The target is the lysozyme inhibitor LprI-like N-terminal domain-containing protein from Pantoea.

Target sequence: MKKGIIVFLFFGVLQNYANAQDVCGKAVNDGEVFSCFNSAKQAAEKTLNEEYIAAKNRIAAEYSASPADLQSYTSTLTESQRGWLKYRDGQCNLESFMAEKGTVTYDTLKDKCVARVDLERVEQLKAIPYE

Starting minibinder sequence: DPEQPPTPSFQAALERFLRRTGVLDPSRYDFLVARDPDGRAVLNVKRGDRVLSSAPRHEVVLTVRAYAGTDSPGRRARSARRARELFADAIAH

Co-folded model of the target and the binder:
Amino acid sequence: MKKGIIVFLFFGVLQNYANAQDVCGKAVNDGEVFSCFNSAKQAAEKTLNEEYIAAKNRIAAEYSASPADLQSYTSTLTESQRGWLKYRDGQCNLESFMAEKGTVTYDTLKDKCVARVDLERVEQLKAIPYE
Amino acid sequence: DPEQPPTPSFQAALERFLRRTGVLDPSRYDFLVARDPDGRAVLNVKRGDRVLSSAPRHEVVLTVRAYAGTDSPGRRARSARRARELFADAIAH
């Protein structure tokens, strides 16, 4: 006899990764728009730094018995992160270009971009180490 | 939720922006702030009772303020282009 028990045991935890954009979508005046994106950028920076440290700790746990592999993986991650920071700076300068540099509007457009790009990078870092 | 006009300061900045860029003739529309079902602030471009465009308010703020904050014709052209995207349905109507 056959029975079909289709149980999807995985539950996608509904993480509000676009929360910075959602929060700033409710802002109703200029000051709220500017301060909200700055706060979103600061929160994304904190999350990025925490995940970068967590990724290094996972690498250390995975390669604890192989010092050469530990050094090589960690060095490669450091080089990747440095290159990614250069990418982020250029990309977010491009996304802010309609505003004049040195204005609060330019800074706000850059904060909006950095908050987004940081959270995208956090997802990449969560996958480290790869098989 | 009920629609409300923008603050007088922002409405003046928006109307000046629209007149200078030619994106829309501000005398032909009403501009009202509302909330969408998710609670997000939007700027509605209306004629009579009809909403012709609905744009995220923060996008309109950033666009109008970017224009006002620069003398660069190239940067001003970019904020005008952004406004045409935000108000595309009103322009097409």

All structures and outcomes here are a model's predictions, plausible but never checked by experiment.

## Design 1

What follows from swapping the binder's alanine 41 to glycine, histidine 58 to tyrosine, alanine 66 to glycine and serine 79 to proline?

Result: The modelled interface deteriorates. Tyr58 adds contact with target Gly25, but Gly66 only grazes target Met98 and Ala99, and two salt bridges disappear. Glycine and proline may also destabilize their helices.

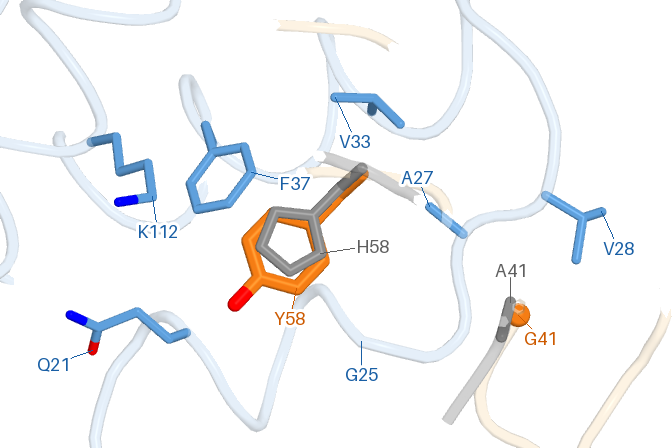
Histidine 58 to tyrosine and alanine 41 to glycine near target Gly25, Val33 and Phe37, with old side chains gray, new ones orange and target residues blue. Dashes in these pictures mark polar contacts in a single prediction; the text counts only contacts that most of the models share.

## Design 2

How do arginine 35 to aspartate, histidine 58 to isoleucine and glutamate 59 to tryptophan fare?

Result: They underperform badly in silico. Ile58 loses target Val33, and Trp59 trades a salt bridge to target Lys112 for packing. No single swap can be blamed.

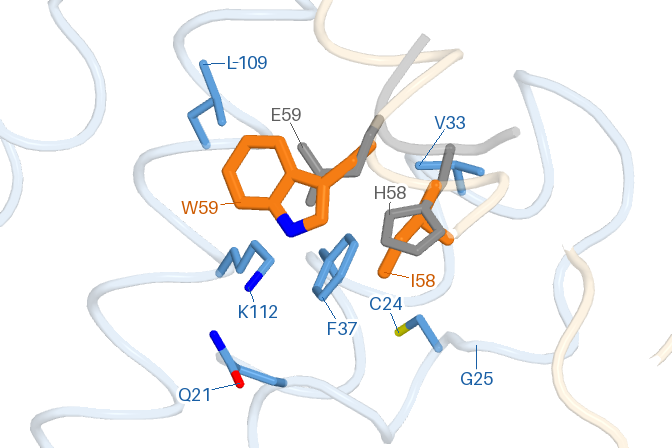
Histidine 58 to isoleucine and glutamate 59 to tryptophan near target Phe37 and Lys112.

## Design 3

What does leucine 62 to serine do in the second helix?

Result: It is predicted to impair binding severely. Leucine packs against target Val33, Thr108 and Leu109; with small, polar serine, the model cannot place the binder reliably. This suggests a hydrophobic anchor.

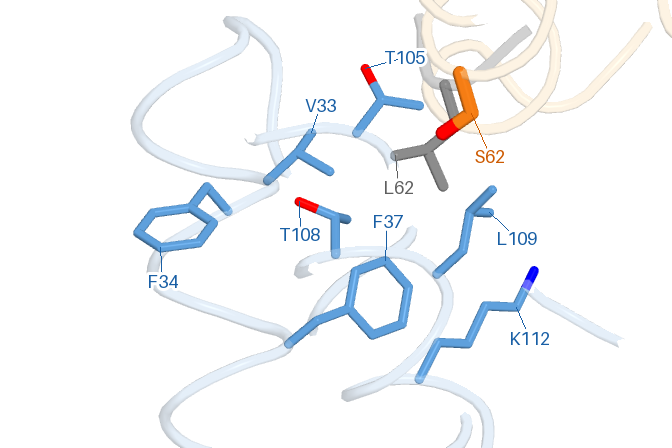
Leucine 62 to serine near target Val33, Thr108 and Leu109.

## Design 4

Does arginine 35 to glutamine, in the first strand, matter?

Result: The swap is predicted to be harmless. Arginine only brushes target Lys26 and Val28, so glutamine's lack of contact probably costs little. The starting sequence remains the working design.

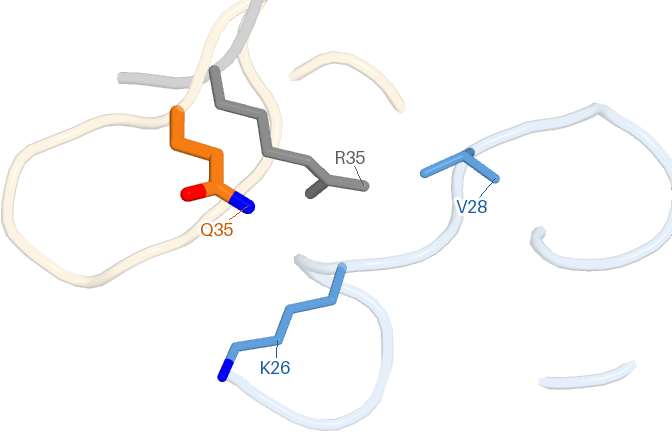
Arginine 35 to glutamine near target Lys26 and Val28.

## Design 5

What about arginine 75 to asparagine, in the third helix?

Result: The calculation strongly disfavors it. Arginine hydrogen-bonds to the backbone of target Phe97 and Ala99. Asparagine, probably too short to reach, keeps only packing against target Met98.

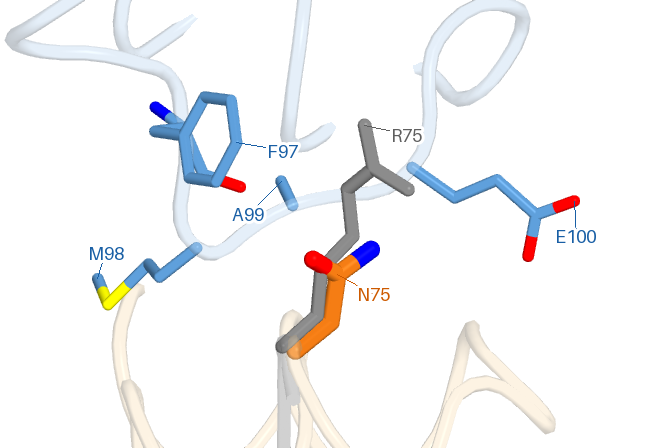
Arginine 75 to asparagine near target Phe97 through Glu100.

## Design 6

How does alanine 41 to threonine, in the second strand, compare?

Result: The modelled interface holds level, and the swap is dropped. Both residues bond to target Gly25 backbone to backbone, which likely explains the tolerance.

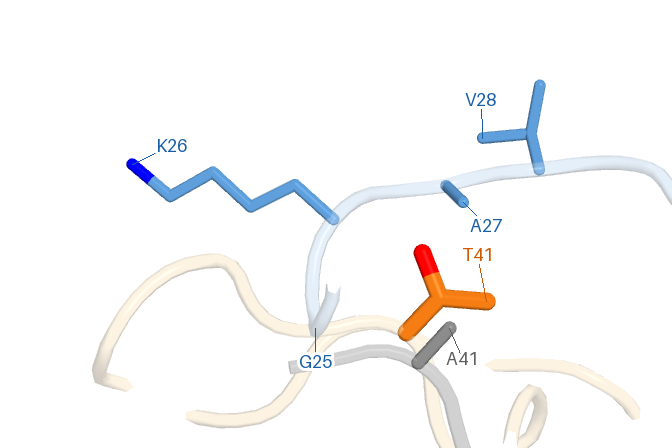
Alanine 41 to threonine near target Gly25.

## Design 7

What happens next door with arginine 40 to glutamine?

Result: Predicted binding is essentially unchanged, and the working design stays. Packing on target Gly25 survives, while the lost salt bridge to target Asp22 appears dispensable.

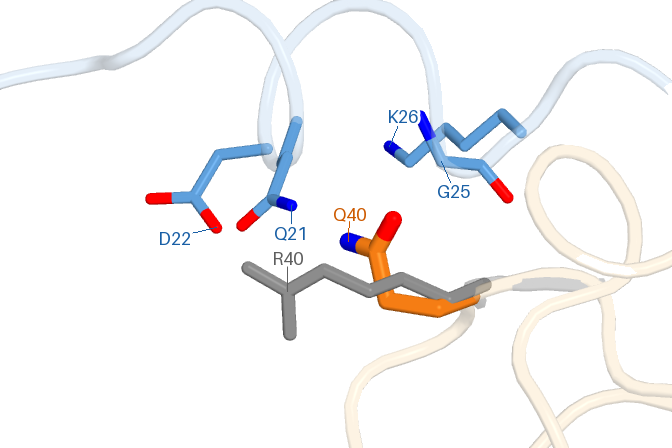
Arginine 40 to glutamine near target Asp22 and Gly25.

## Design 8

What if arginine 40 to glutamine accompanies threonine 63 to valine and arginine 65 to tyrosine?

Result: The modelled interface improves, making this the working design. Tyr65 replaces a salt bridge to target Asp30 with a hydrogen bond and adds packing on target Phe34. Val63 meets target Met98, and Gln40 bonds to target Asp22's backbone. Since Gln40 alone is neutral, the added helix packing may be responsible.

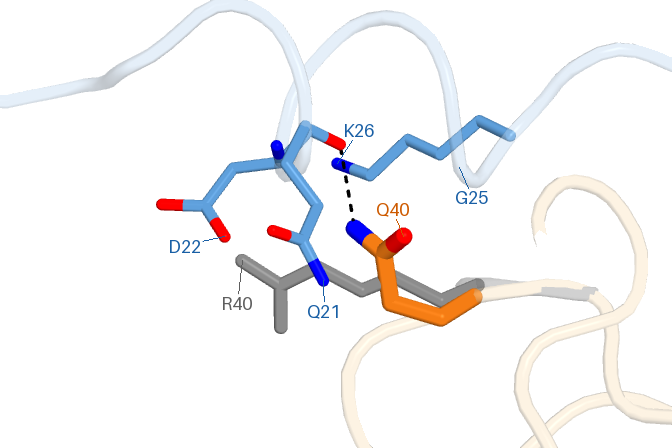
Arginine 40 to glutamine near target Asp22 and Gly25.

## Design 9

How do phenylalanine 10 to lysine, glutamate 59 to leucine and valine 63 to arginine fare?

Result: They are predicted to be very harmful. No dependable binding arrangement emerges. Charges replace the hydrophobic side chains that touched target Asp30 and Met98, and Leu59 cannot repeat glutamate's hydrogen bond to target Gln21; any of these could contribute.

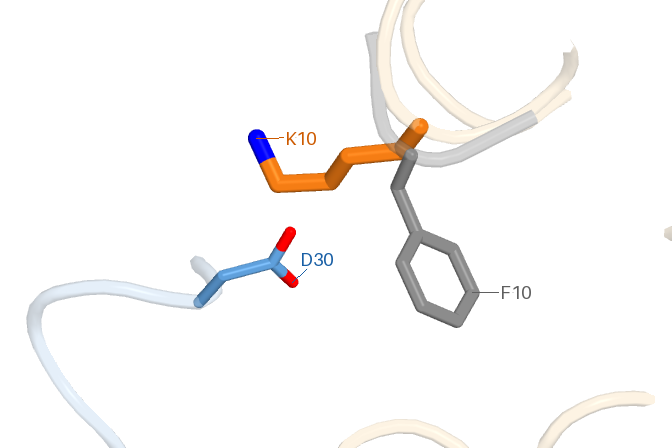
Phenylalanine 10 to lysine near target Asp30, overlaid on the earlier design's pose.

## Design 10

What does leucine 62 to aspartate do?

Result: The modelled interface deteriorates sharply. Aspartate gains a salt bridge to target Lys112 but loses packing on target Phe34 and Thr108. As with serine, a short polar group seems a poor substitute for hydrophobic bulk.

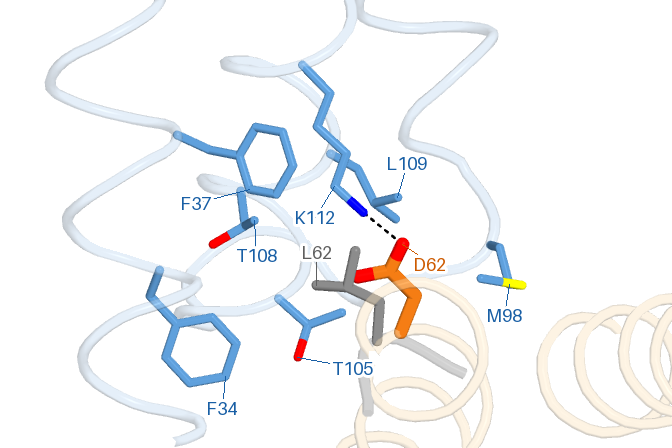
Leucine 62 to aspartate near target Phe34, Thr108 and Lys112.

## Design 11

What comes of histidine 58 to alanine, in the second helix?

Result: It outperforms in silico and is carried forward. Alanine keeps target Val33 but gives up Gln21 and Phe37, while target Asp30 trades binder Arg57 and Tyr65 for Thr7. These contacts do not clearly explain the gain; perhaps alanine relieves crowding or steadies the helix.

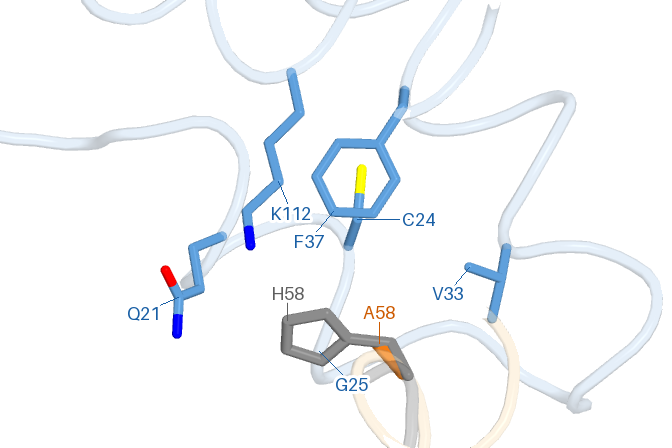
Histidine 58 to alanine near target Gln21, Val33 and Phe37.

## Design 12

How do glutamine 4 to serine, arginine 57 to phenylalanine, leucine 62 to phenylalanine and arginine 75 to lysine compare?

Result: Together they are predicted to improve binding, and all join the working design. Phe57 exchanges backbone hydrogen bonds for packing on target Val28, Asn29 and Val33. Phe62 reaches target Phe37, Lys75 retains the bond to target Phe97's backbone, and Ser4 makes no lasting contact. Hydrophobic coverage plausibly helps, though no swap is isolated.

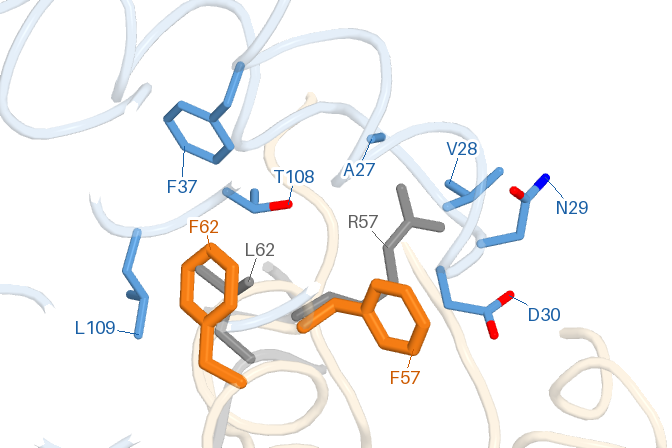
Leucine 62 to phenylalanine and arginine 57 to phenylalanine near target Val28, Phe37 and Leu109.

## Design 13

What follows from threonine 7 to phenylalanine, valine 33 to phenylalanine, arginine 35 to glutamine and tyrosine 65 to aspartate?

Result: This design is heavily disfavored by the calculation. Asp65 abandons target Phe34 and sits near target Asp30, where repulsion is likely. Gln35 also loses the hydrogen bond that arginine now makes to target Lys26's backbone.

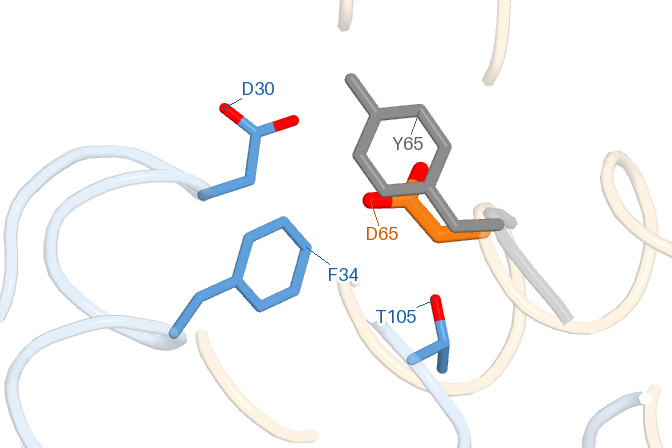
Tyrosine 65 to aspartate near target Asp30 and Phe34.

## Design 14

What about phenylalanine 57 to glutamate, alanine 58 to glutamine, glycine 69 to tyrosine and lysine 75 to glutamate?

Result: Predicted binding suffers greatly, and the binder's placement becomes uncertain. Glutamate seems ill suited both to covering target Val28 and Val33 and to replacing lysine as a hydrogen-bond donor to target Phe97. The larger residues at 58 and 69 may add crowding.

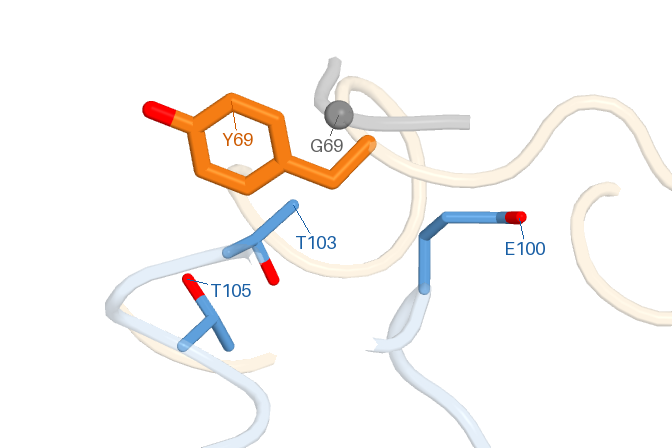
Glycine 69 to tyrosine near target Glu100, Thr103 and Thr105, overlaid on the earlier design's pose.

## Design 15

Does phenylalanine 57 to isoleucine make a difference?

Result: The two perform about equally in silico, and phenylalanine stays. Isoleucine keeps only target Val28, while binder Thr7 and Phe10 pick up target Asn29. An aromatic ring appears optional here.

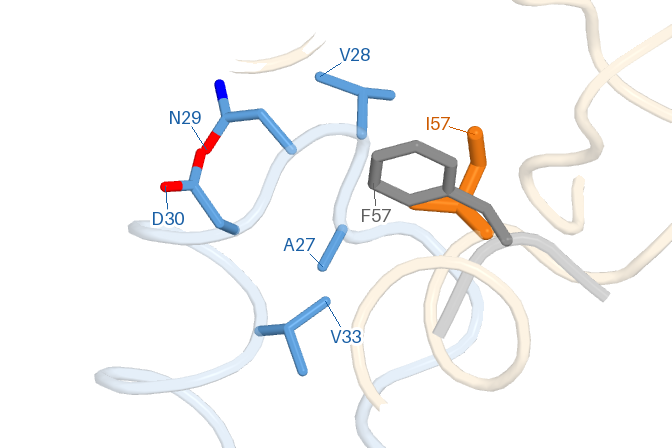
Phenylalanine 57 to isoleucine near target Val28, Asn29 and Val33.

## Design 16

How do serine 9 to glycine, valine 61 to isoleucine, phenylalanine 62 to histidine and tyrosine 65 to leucine fare?

Result: The modelled interface deteriorates markedly. His62 loses target Val33, Phe37 and Thr108, echoing other polar swaps there. However, Ile61 also leaves target Phe34, and Leu65 cannot hydrogen-bond to target Asp30.

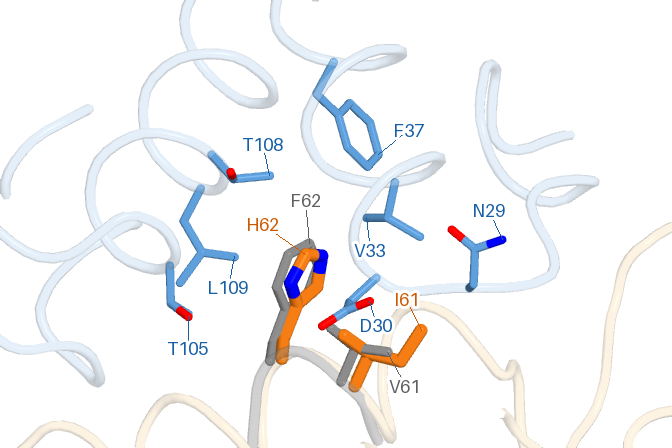
Phenylalanine 62 to histidine and valine 61 to isoleucine near target Asp30, Phe37 and Leu109.

## Design 17

What comes of valine 33 to tyrosine, arginine 35 to tryptophan, glutamine 40 to glutamate and threonine 70 to alanine?

Result: The set is predicted to be highly harmful. Hydrogen bonds to target Lys26, Asp22, Glu100 and Phe97 vanish. Binder Glu40 and Asp71 also approach target Asp22 and Glu100 respectively, probably adding repulsion.

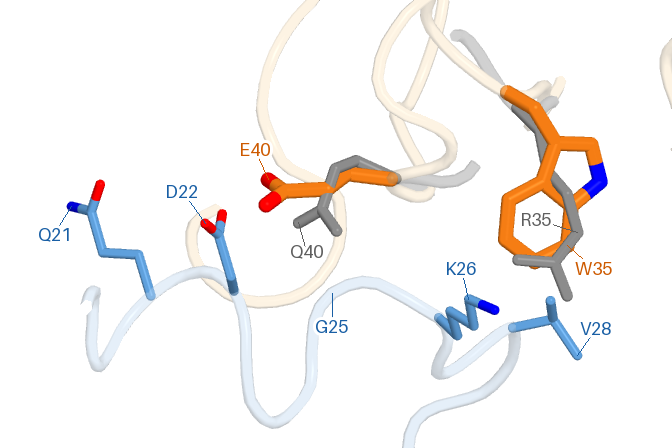
Glutamine 40 to glutamate and arginine 35 to tryptophan near target Asp22 and Lys26.

## Design 18

What happens with glutamine 40 to phenylalanine, alanine 41 to asparagine, alanine 66 to valine and glycine 69 to aspartate?

Result: The design underperforms by a wide margin in silico. Phe40 loses the bond to target Asp22, and Asn41 loses the backbone pairing with target Gly25. New hydrogen bonds from Asn41 to target Ala27 and Asp69 to target Thr105 apparently cannot compensate.

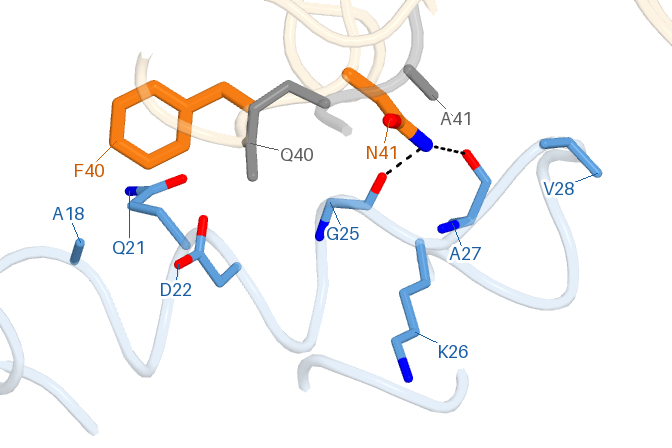
Alanine 41 to asparagine and glutamine 40 to phenylalanine near target Asp22, Gly25 and Ala27.

## Design 19

How do valine 33 to tyrosine, alanine 41 to threonine and phenylalanine 57 to tryptophan compare?

Result: The calculation disfavors them strongly. All three positions lose packing on target Val28, although Thr41 adds hydrogen bonds to target Lys26 and Ala27. Threonine was neutral earlier, so the larger aromatics, or the combined bulk, may be the problem.

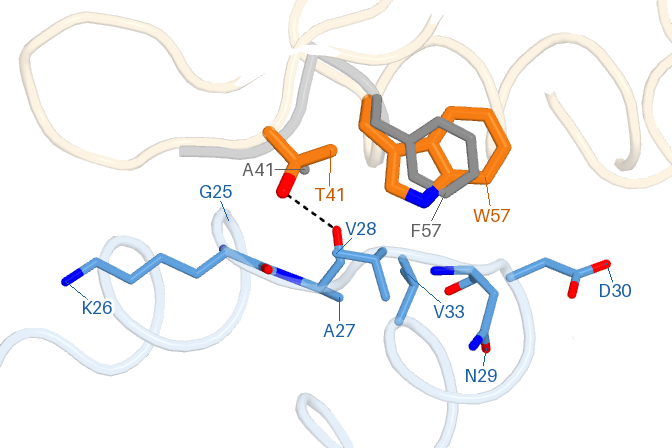
Alanine 41 to threonine and phenylalanine 57 to tryptophan near target Lys26 through Asn29.

## What the target wants

The best overall is Design 12, which accumulates the swaps of Designs 8, 11 and 12 and far outperforms the start in silico.

Final sequence: DPESPPTPSFQAALERFLRRTGVLDPSRYDFLVARDPDGQAVLNVKRGDRVLSSAPFAEVVFVVYAYAGTDSPGKRARSARRARELFADAIAH

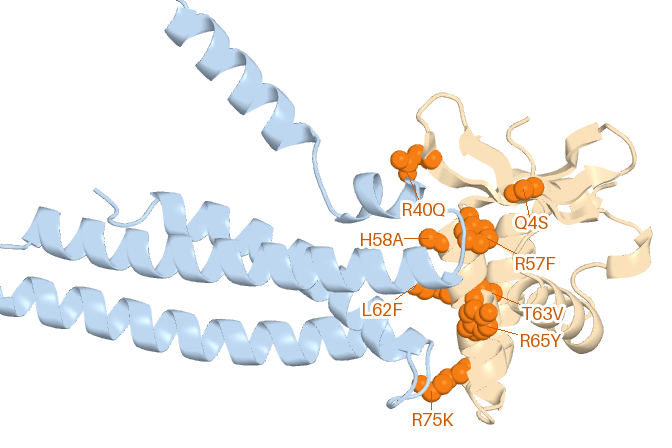
The final complex, with the target pale blue, the binder pale orange and side chains changed from the start as orange spheres.

The predictions favor a binder whose second helix presents hydrophobic side chains. Position 62 needs leucine or phenylalanine against target Val33, Thr108 and Leu109. Position 57 accepts phenylalanine or isoleucine over target Val28, and position 58 does best with alanine. Val61 and Tyr65 cover target Asp30 and Phe34, while Ala66 rests on target Met98 and Ala99.

Around this core, the calculation favors a long hydrogen-bond donor, arginine or lysine, at 75 to reach target Phe97's backbone. The best design also pairs Ala41's backbone with target Gly25 and bonds Arg35, Gln40 and Thr70 to target Lys26, Asp22 and Glu100, respectively.

The clearest things to avoid, by these predictions, are a short polar residue at 62 and asparagine at 75. Acidic side chains facing target Asp22 or Asp30 and extra bulk around target Val28 also look unfavorable, though that evidence comes only from combined swaps.